Client: A phenylalanine near the end of a helix sits at the heart of this site. The target is a DUF6950 domain-containing protein: MSDIGELLQDHIDAVSSKDAQWGVDDCSPWADEWQAMFTGERVIPEPDWHSWEEAEAKISAAGSLCALWEEALIGELLWETGAPEFGDVGIINTRIAGQVSGIFLDHGRFVWRVRRGVSMLMPREIVKVWTFQK

The starting binder is a nanobody: DVQLVESGGGLVQAGGSLGLSCAASGTIFDVMVVGWYRQAPGKQREMVATSNLELNIRYADSAKGRFTISRDNAKNTVYLQMNSLKPEDTAVYYCNYNILDKDGRLEKYWGQGTQVTVSS

In silico complex, binder last:
């Protein structure tokens, strides 16, 4: 019934007027839930952080946000790609917030969960792209 | 609200076949991914096969060429045909549904499991 574009719009709309909750729908669990709608598996199945400090501790223990995803991603769940397609998930590097997890859109756009709703931009630096659409 | 009932498990000799089924009932919104997982004693549960809305069927390497997932959307039923069974396939098999709720949250549902035992 719904195509991937409608599903992504619904995923964005579901959080557009809400404050993010750490470990529930901050940028990583939010992007992770999106890909799980197609794979049936979370990369990070039990996010156990409840604050910025706890999230930063997890990231530091892994070395980076990208490393956190890579440590958790085992097997054939997602495939690394060099060219993002609509709906792919990944990590970009931002000047102000550092690495963030999110979802790629058409025309080189990227969307990620922020404290209230989502933010969209044209990323200047893409760190990693994973696809479930192989 | 959502209940899954597996059937079709049992005892079979190596080289044999079994067909598993899993019927879903209750208040079901958008079904995103259905699948079969298995867990042998002392091991972690592992994916065997999944099927999503439109197109992608995935198999674990151990299942490729031997197992076939299929679904009947009209009956809310997912199937796993297992051929050329090996003793290593012995496990409890679980069906899994991933369903969006009315708020757009993805929820996982699991069956109670059905035992498959492959004798050598």
């Amino acid at each position: 019934m719904s195509d991937i574009g409608e599903l992504l719009q619904d995923h964005i709309d579901a959080v557009s007027s809400k404050d993010a909750q750490w470990g529930v729908d901050d940028c990583s669990p939010w992007a992770d839930e999106w890909q799980a709608m197609f794979t049936g598996e979370r990369v990070i199945p039990e996010p156990d952080w409840h604050s910025w400090e706890e999230a930063e501790a997890k990231i530091s223990a892994a070395g980076s946000l990208c490393a956190l995803w890579e440590e958790a991603l085992i097997g054939e769940l997602l495939w690394e790609t060099g060219a993002p397609e609509f709906g792919d998930v990944g990590i970009i590097n931002t000047r102000i917030a550092g690495q963030v997890s999110g979802i790629f859109l058409d025309h080189g756009r990227f969307v990620w969960r922020v404290r209230r709703g989502v933010s969209m931009l044209m990323p200047r630096e893409i760190v990693k792209v994973w696809t479930f659409q192989k | 609200d959502v209940q899954l009932v597996e059937s079709g498990g049992g005892l079979v000799q190596a080289g044999g076949s079994l067909g598993l089924s899993c019927a879903a009932s209750g208040t079901i919104f958008d079904v995103m991914v259905v699948g079969w997982y298995r867990q042998a004693p002392g091991k972690q549960r592992e994916m065997v096969a999944t099927s999503n809305l439109e197109l992608n069927i995935r198999y674990a390497d151990s299942a490729k060429g031997r197992f076939t997932i299929s679904r009947d959307n009209a009956k809310n039923t997912v199937y796993l045909q297992m051929n050329s069974l090996k003793p290593e396939d012995t496990a409890v098999y679980y069906c899994n549904y991933n369903i969006l709720d009315k708020d757009g949250r993805l929820e996982k549902y699991w069956g109670q499991g059905t035992q498959v035992t492959v004798s050598s």

How do they meet?

Consultant: Every structure and outcome here is predicted, and none is measured. With each chain numbered sequentially, that phenylalanine is target F38. Binder V33 and N52 lie against it, while binder M32, L100 and L106 cover neighbouring target M37.

Client: The first variant has E to L at position 54 and R to T at position 58, in CDR2. E54 has no steady partner; R58 touches target T39 and W79 and hydrogen-bonds to the backbone of E76, L77 and F132. What happens?

Consultant: Computed binding goes up, making this the baseline. L54 meets target F38, and T58 meets target E76 and L77. Binder L53 and M47 also gain contacts. Leucine plausibly suits the aromatic ring better than glutamate, though neither mutation is isolated.

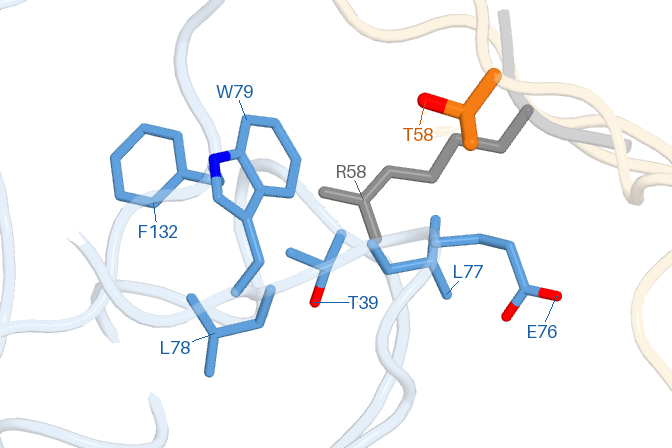
R to T at position 58 near target E76, L77 and W79, with the old side chain gray, the new orange and target residues blue. In every panel, a dashed line is a polar contact in that particular model; the discussion ignores those that don't recur across predictions.

Client: What about Y to F at position 59, which grazes target E76?

Consultant: Computed binding holds level, and the baseline stays. F59 grazes the same residue, so the hydroxyl seems dispensable.

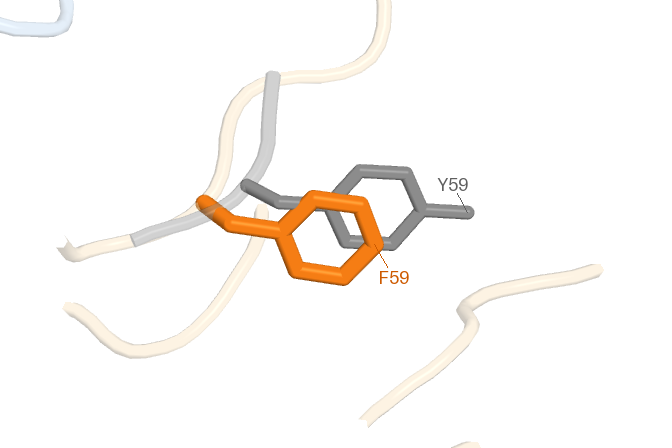
Y to F at position 59, with no target residue close enough to draw.

Client: And N to W at position 52? The asparagine rests against target F38 and hydrogen-bonds to its backbone.

Consultant: The modelled interface deteriorates sharply, with no reliable pose. Tryptophan probably cannot fit there or reproduce that bond.

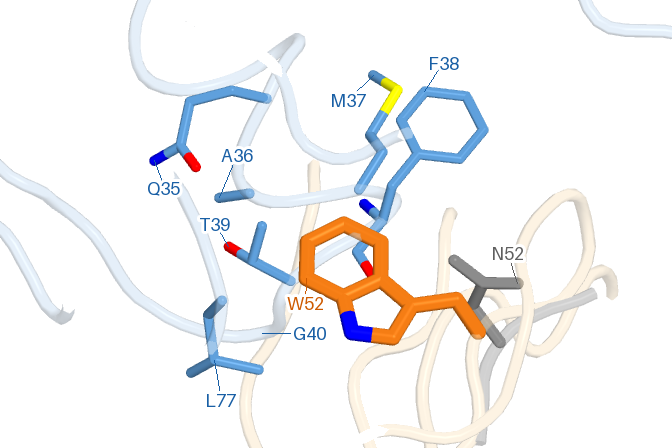
N to W at position 52, laid onto the earlier pose beside target F38 and T39.

Client: Next come L to F at position 54, N to S at 56 and T to L at 58. On the target, L54 touches F38, N56 skims F132 and Q133, and T58 meets E76 and L77.

Consultant: Computed binding goes far down. No dependable arrangement emerges, so contacts cannot identify the responsible mutation.

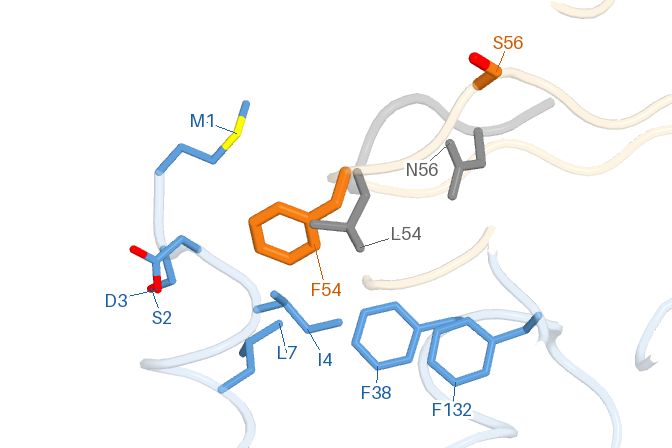
L to F at position 54 and N to S at 56, near target F38 and F132.

Client: How about L to Y at position 54 alone, against target F38?

Consultant: Computed binding goes down. Tyrosine reaches target M1, L7 and F38, and binder L55 gains contacts, but binder M32 loses target L7 and binder L53 loses F38. The larger ring may displace its neighbours.

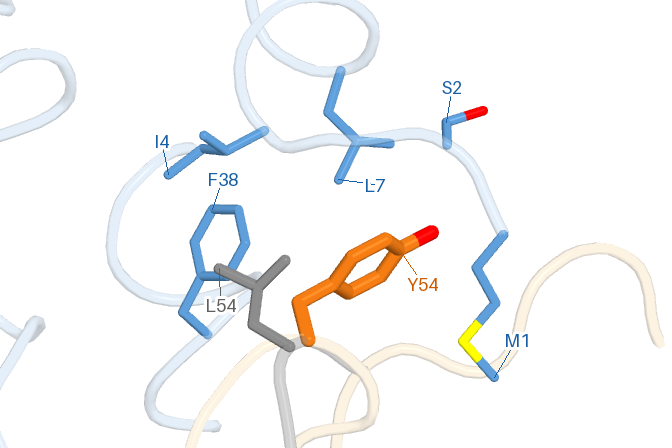
L to Y at position 54, near target M1, L7 and F38.

Client: Next door is L to I at position 53, where leucine touches target L7 and F38.

Consultant: The modelled interface improves, and I53 joins the baseline. It keeps only the F38 contact, but binder M32 now reaches that ring too. Branching closer to the backbone may let these hydrophobic side chains fit together better.

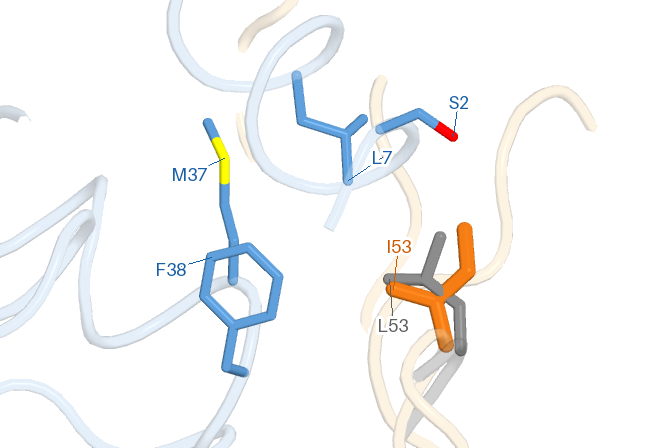
L to I at position 53, near target L7 and F38.

Client: In CDR1, D30 lacks a steady partner. What does D to Q at position 30 do?

Consultant: It leaves computed binding about the same and is not kept. Glutamine only brushes target L7, probably too lightly to matter.

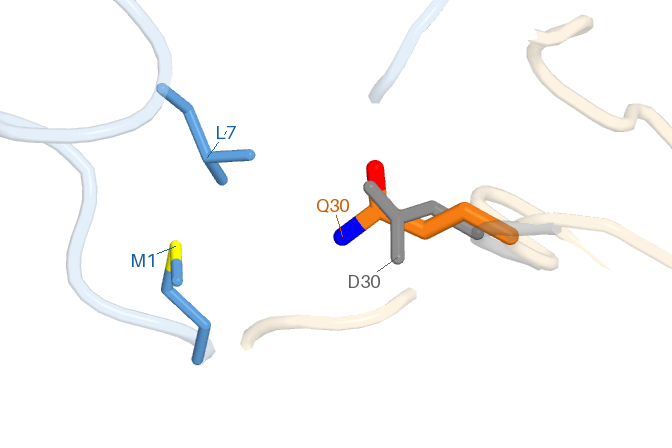
D to Q at position 30, near target M1 and L7.

Client: In CDR3, take K to S at position 102, D to G at 103 and G to N at 104. K102 has no lasting contact; the others skim target A14 and M37, respectively.

Consultant: The modelled interface is no better or worse, so the baseline stands. N104 gains target D10, while S102 and G103 remain peripheral. This loop tip appears tolerant.

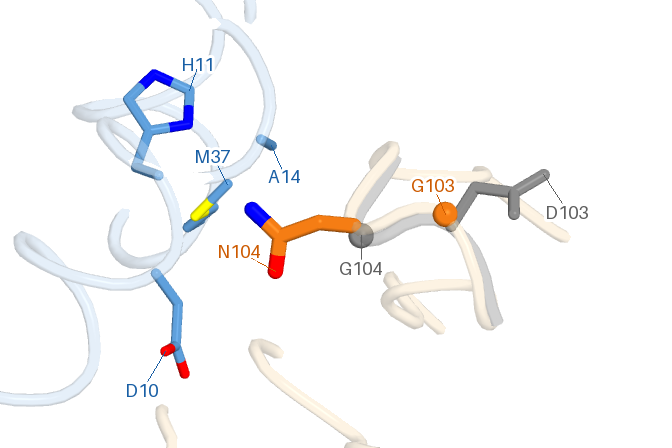
G to N at position 104 and D to G at 103, near target D10 and A14.

Client: Back at the unpartnered D30, what about D to K at position 30?

Consultant: Computed binding is essentially unchanged, and aspartate stays. Lysine grazes target S2, L7 and D10 without forming a salt bridge, suggesting that charge matters little here.

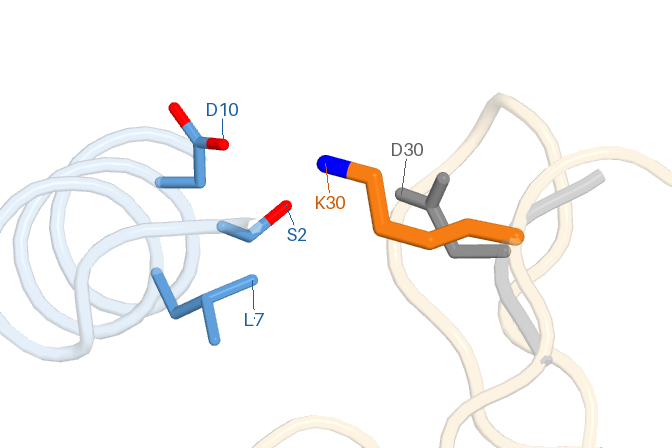
D to K at position 30, near target S2, L7 and D10.

Client: Consider V to M at position 33 with R to H at 105. V33 lies against target F38, T39 and G40; R105 forms a salt bridge with target E33.

Consultant: Computed binding goes down steeply. M33 retains valine's partners, but H105 hardly reaches target E33, and binder Y37 and M47 lose target E41 and L77, respectively. Histidine, shorter and mostly neutral, gives up the bridge, while methionine may push the framework away. Either could be responsible.

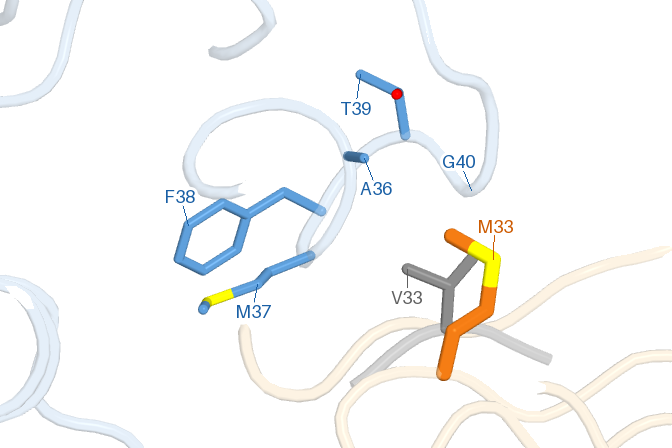
V to M at position 33, near target F38, T39 and G40.

Client: What of N to I at position 52 with L to W at 106? N52 bonds to target F38. L106 nestles against target E33, A36 and M37, with backbone hydrogen bonds to E33 and R42.

Consultant: The modelled interface deteriorates greatly, leaving no trustworthy pose. Isoleucine's side chain cannot hydrogen-bond, and tryptophan may crowd the helix, but their effects cannot be separated.

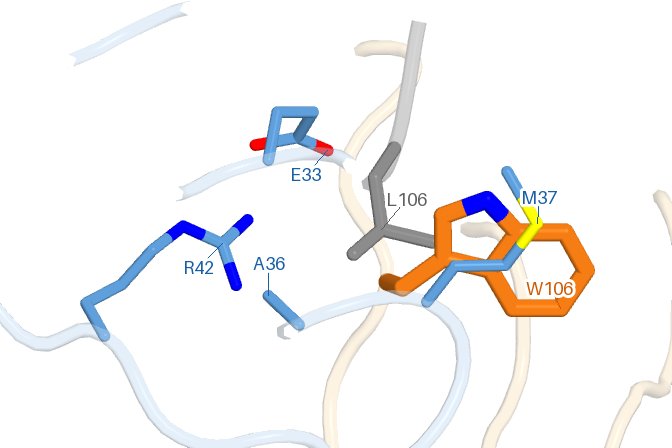
L to W at position 106, near target E33, A36, M37 and R42.

Client: And N to W at position 52 again, now beside binder I53? The asparagine still holds target F38's backbone.

Consultant: Again computed binding goes far down, without a settled pose. This position seems to need a small polar side chain with either neighbour.

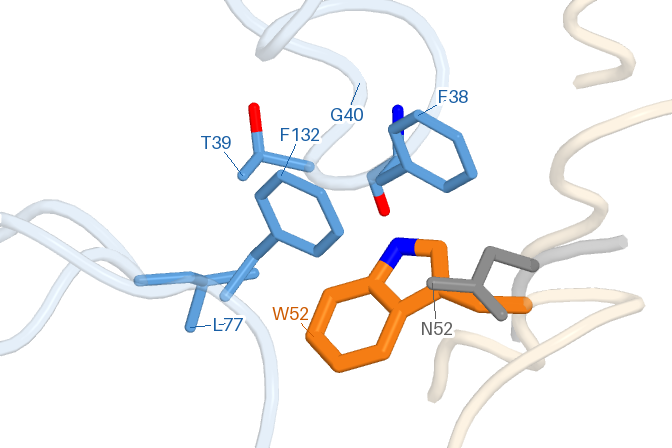
N to W at position 52, near target F38, T39 and L77.

Client: Another variant combines T to V at position 50, I to N at 53 and L to F at 100. On the target, T50 skims T39 and L77, I53 touches F38, and L100 touches M37.

Consultant: The modelled interface deteriorates markedly. V50 settles against target L77 and F100 keeps M37, but N53 merely grazes target M1, and binder M32 loses F38. Uncovering that ring is a likely cause, though not isolated.

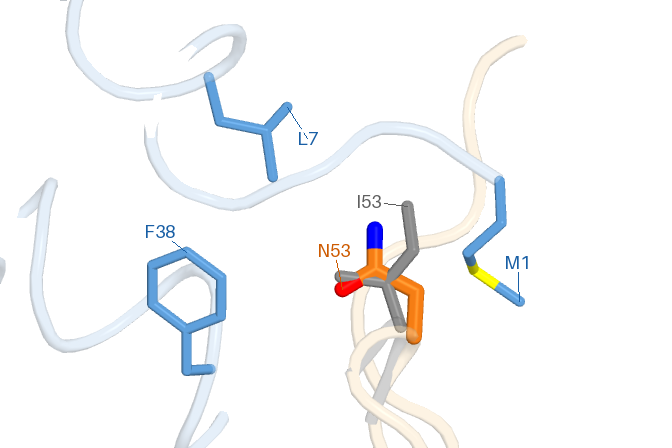
I to N at position 53, near target M1, L7 and F38.

Client: What about L to P at position 106 alone? Leucine covers target E33, A36 and M37, and its backbone bonds to E33 and R42.

Consultant: Computed binding goes down heavily. Proline still touches E33 and M37 but loses A36 and both bonds, probably in part because it has no backbone NH. A new salt bridge from binder K108 to target E41 does not compensate.

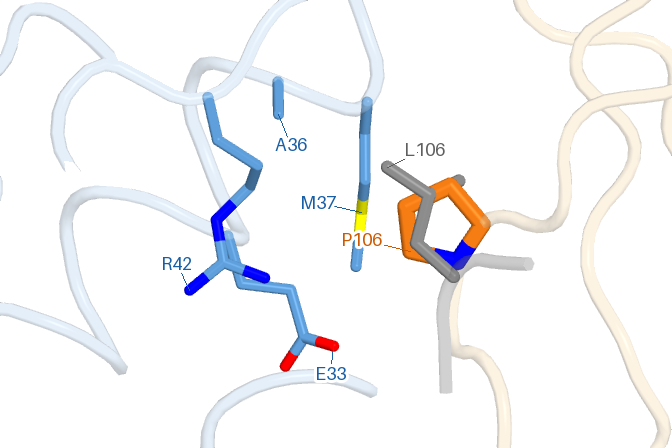
L to P at position 106, near target E33, A36 and R42.

Client: And L to K at position 100 with L to I at 106? Both leucines rest on target M37.

Consultant: Here the modelled interface deteriorates. K100 only brushes target L7, while I106 keeps M37 but loses the backbone bonds. A charge may suit this hydrophobic patch poorly, or isoleucine's branching may shift the backbone.

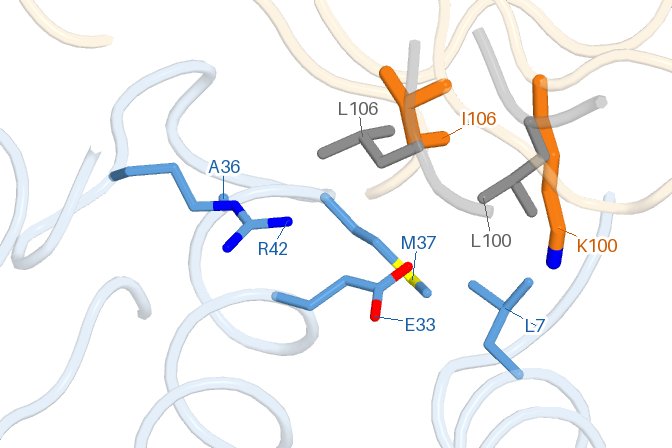
L to I at position 106 and L to K at 100, near target L7, E33 and M37.

Client: Now take N to D at position 56, T to R at 58 and G to H at 104. On the target, N56 skims F132, Q133 and K134, T58 touches E76 and L77, and G104 grazes M37.

Consultant: Computed binding goes up, and all three enter the baseline. D56 has no steady partner. The restored R58 lies against target T39 and W79 and bonds to the backbone of L77 and F132, although binder M47 loses L77. H104 spans target D10, H11, A14 and M37. Either larger side chain could explain the gain, and the earlier improvement may have come despite losing arginine.

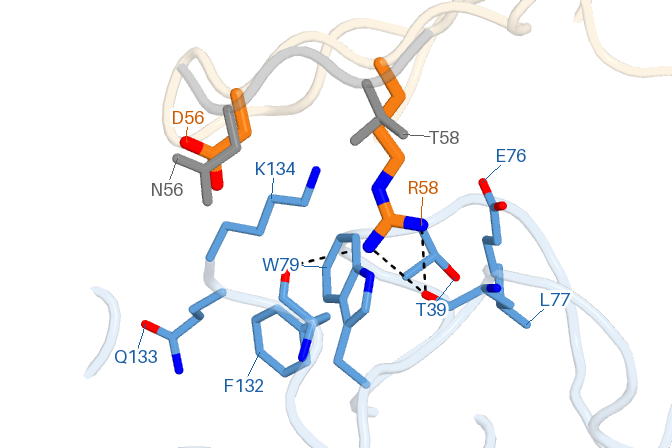
T to R at position 58 and N to D at 56, near target L77, W79 and F132.

Client: What follows from T to D at position 50, L to M at 100 and R to T at 105? T50 skims target T39 and L100 touches target M37; R105 pairs with target E33, close to the like-charged R42.

Consultant: The modelled interface deteriorates severely. D50 and M100 keep similar contacts, but T105 loses the salt bridge. Binder R58 also loses target W79 and its L77 bond, while gaining one to T39. The missing bridge is a plausible cause, though the new charge at 50 may contribute.

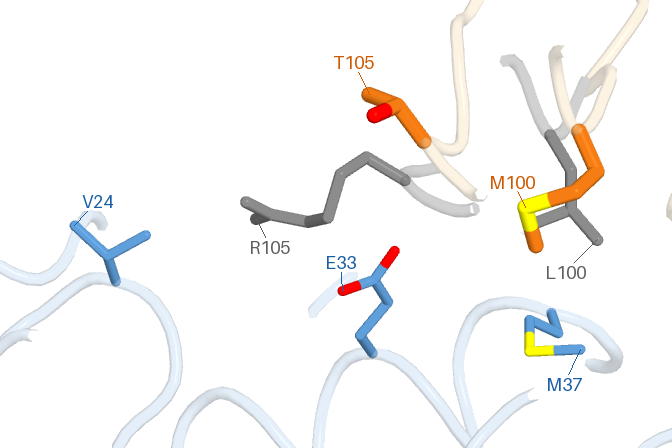
R to T at position 105 and L to M at 100, near target V24, E33 and M37.

Client: Which design comes out best?

Consultant: The one carrying I53, L54, D56 and H104, with R58 restored. Its computed binding is far above the start's, and its interface is confidently predicted: DVQLVESGGGLVQAGGSLGLSCAASGTIFDVMVVGWYRQAPGKQREMVATSNILLDIRYADSAKGRFTISRDNAKNTVYLQMNSLKPEDTAVYYCNYNILDKDHRLEKYWGQGTQVTVSS

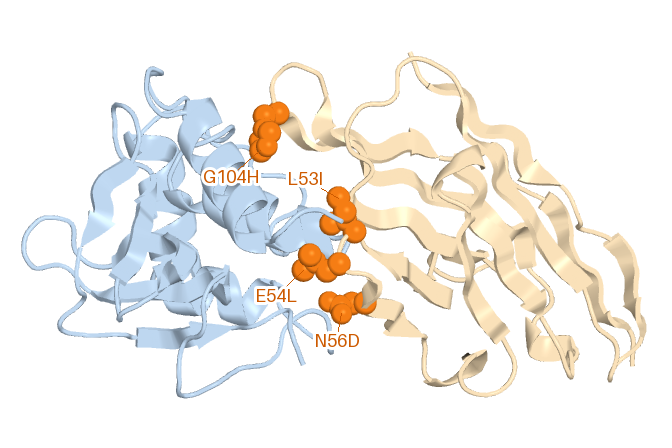
The final complex, with the target pale blue, the binder pale orange and side chains that differ from the start as orange spheres.

Client: So what does this target want?

Consultant: The predictions favor nonaromatic hydrophobic side chains around target F38, namely binder M32, V33, I53 and L54, with the small, polar N52 bonding to its backbone. They favor leucines at 100 and 106 over target M37, and a positive R105 opposite target E33, although 100 and 105 change only alongside other mutations. Binder R58 and H104 extend the interface, while Y37 and K108 hydrogen-bond to target E41 and G40, respectively. Binder positions 30, 59, 102 and 103 appear tolerant. The predictions disfavor tryptophan at 52, tyrosine at 54 and proline at 106, and, less certainly, polar replacements at 53 or 100 and loss of the charge at 105.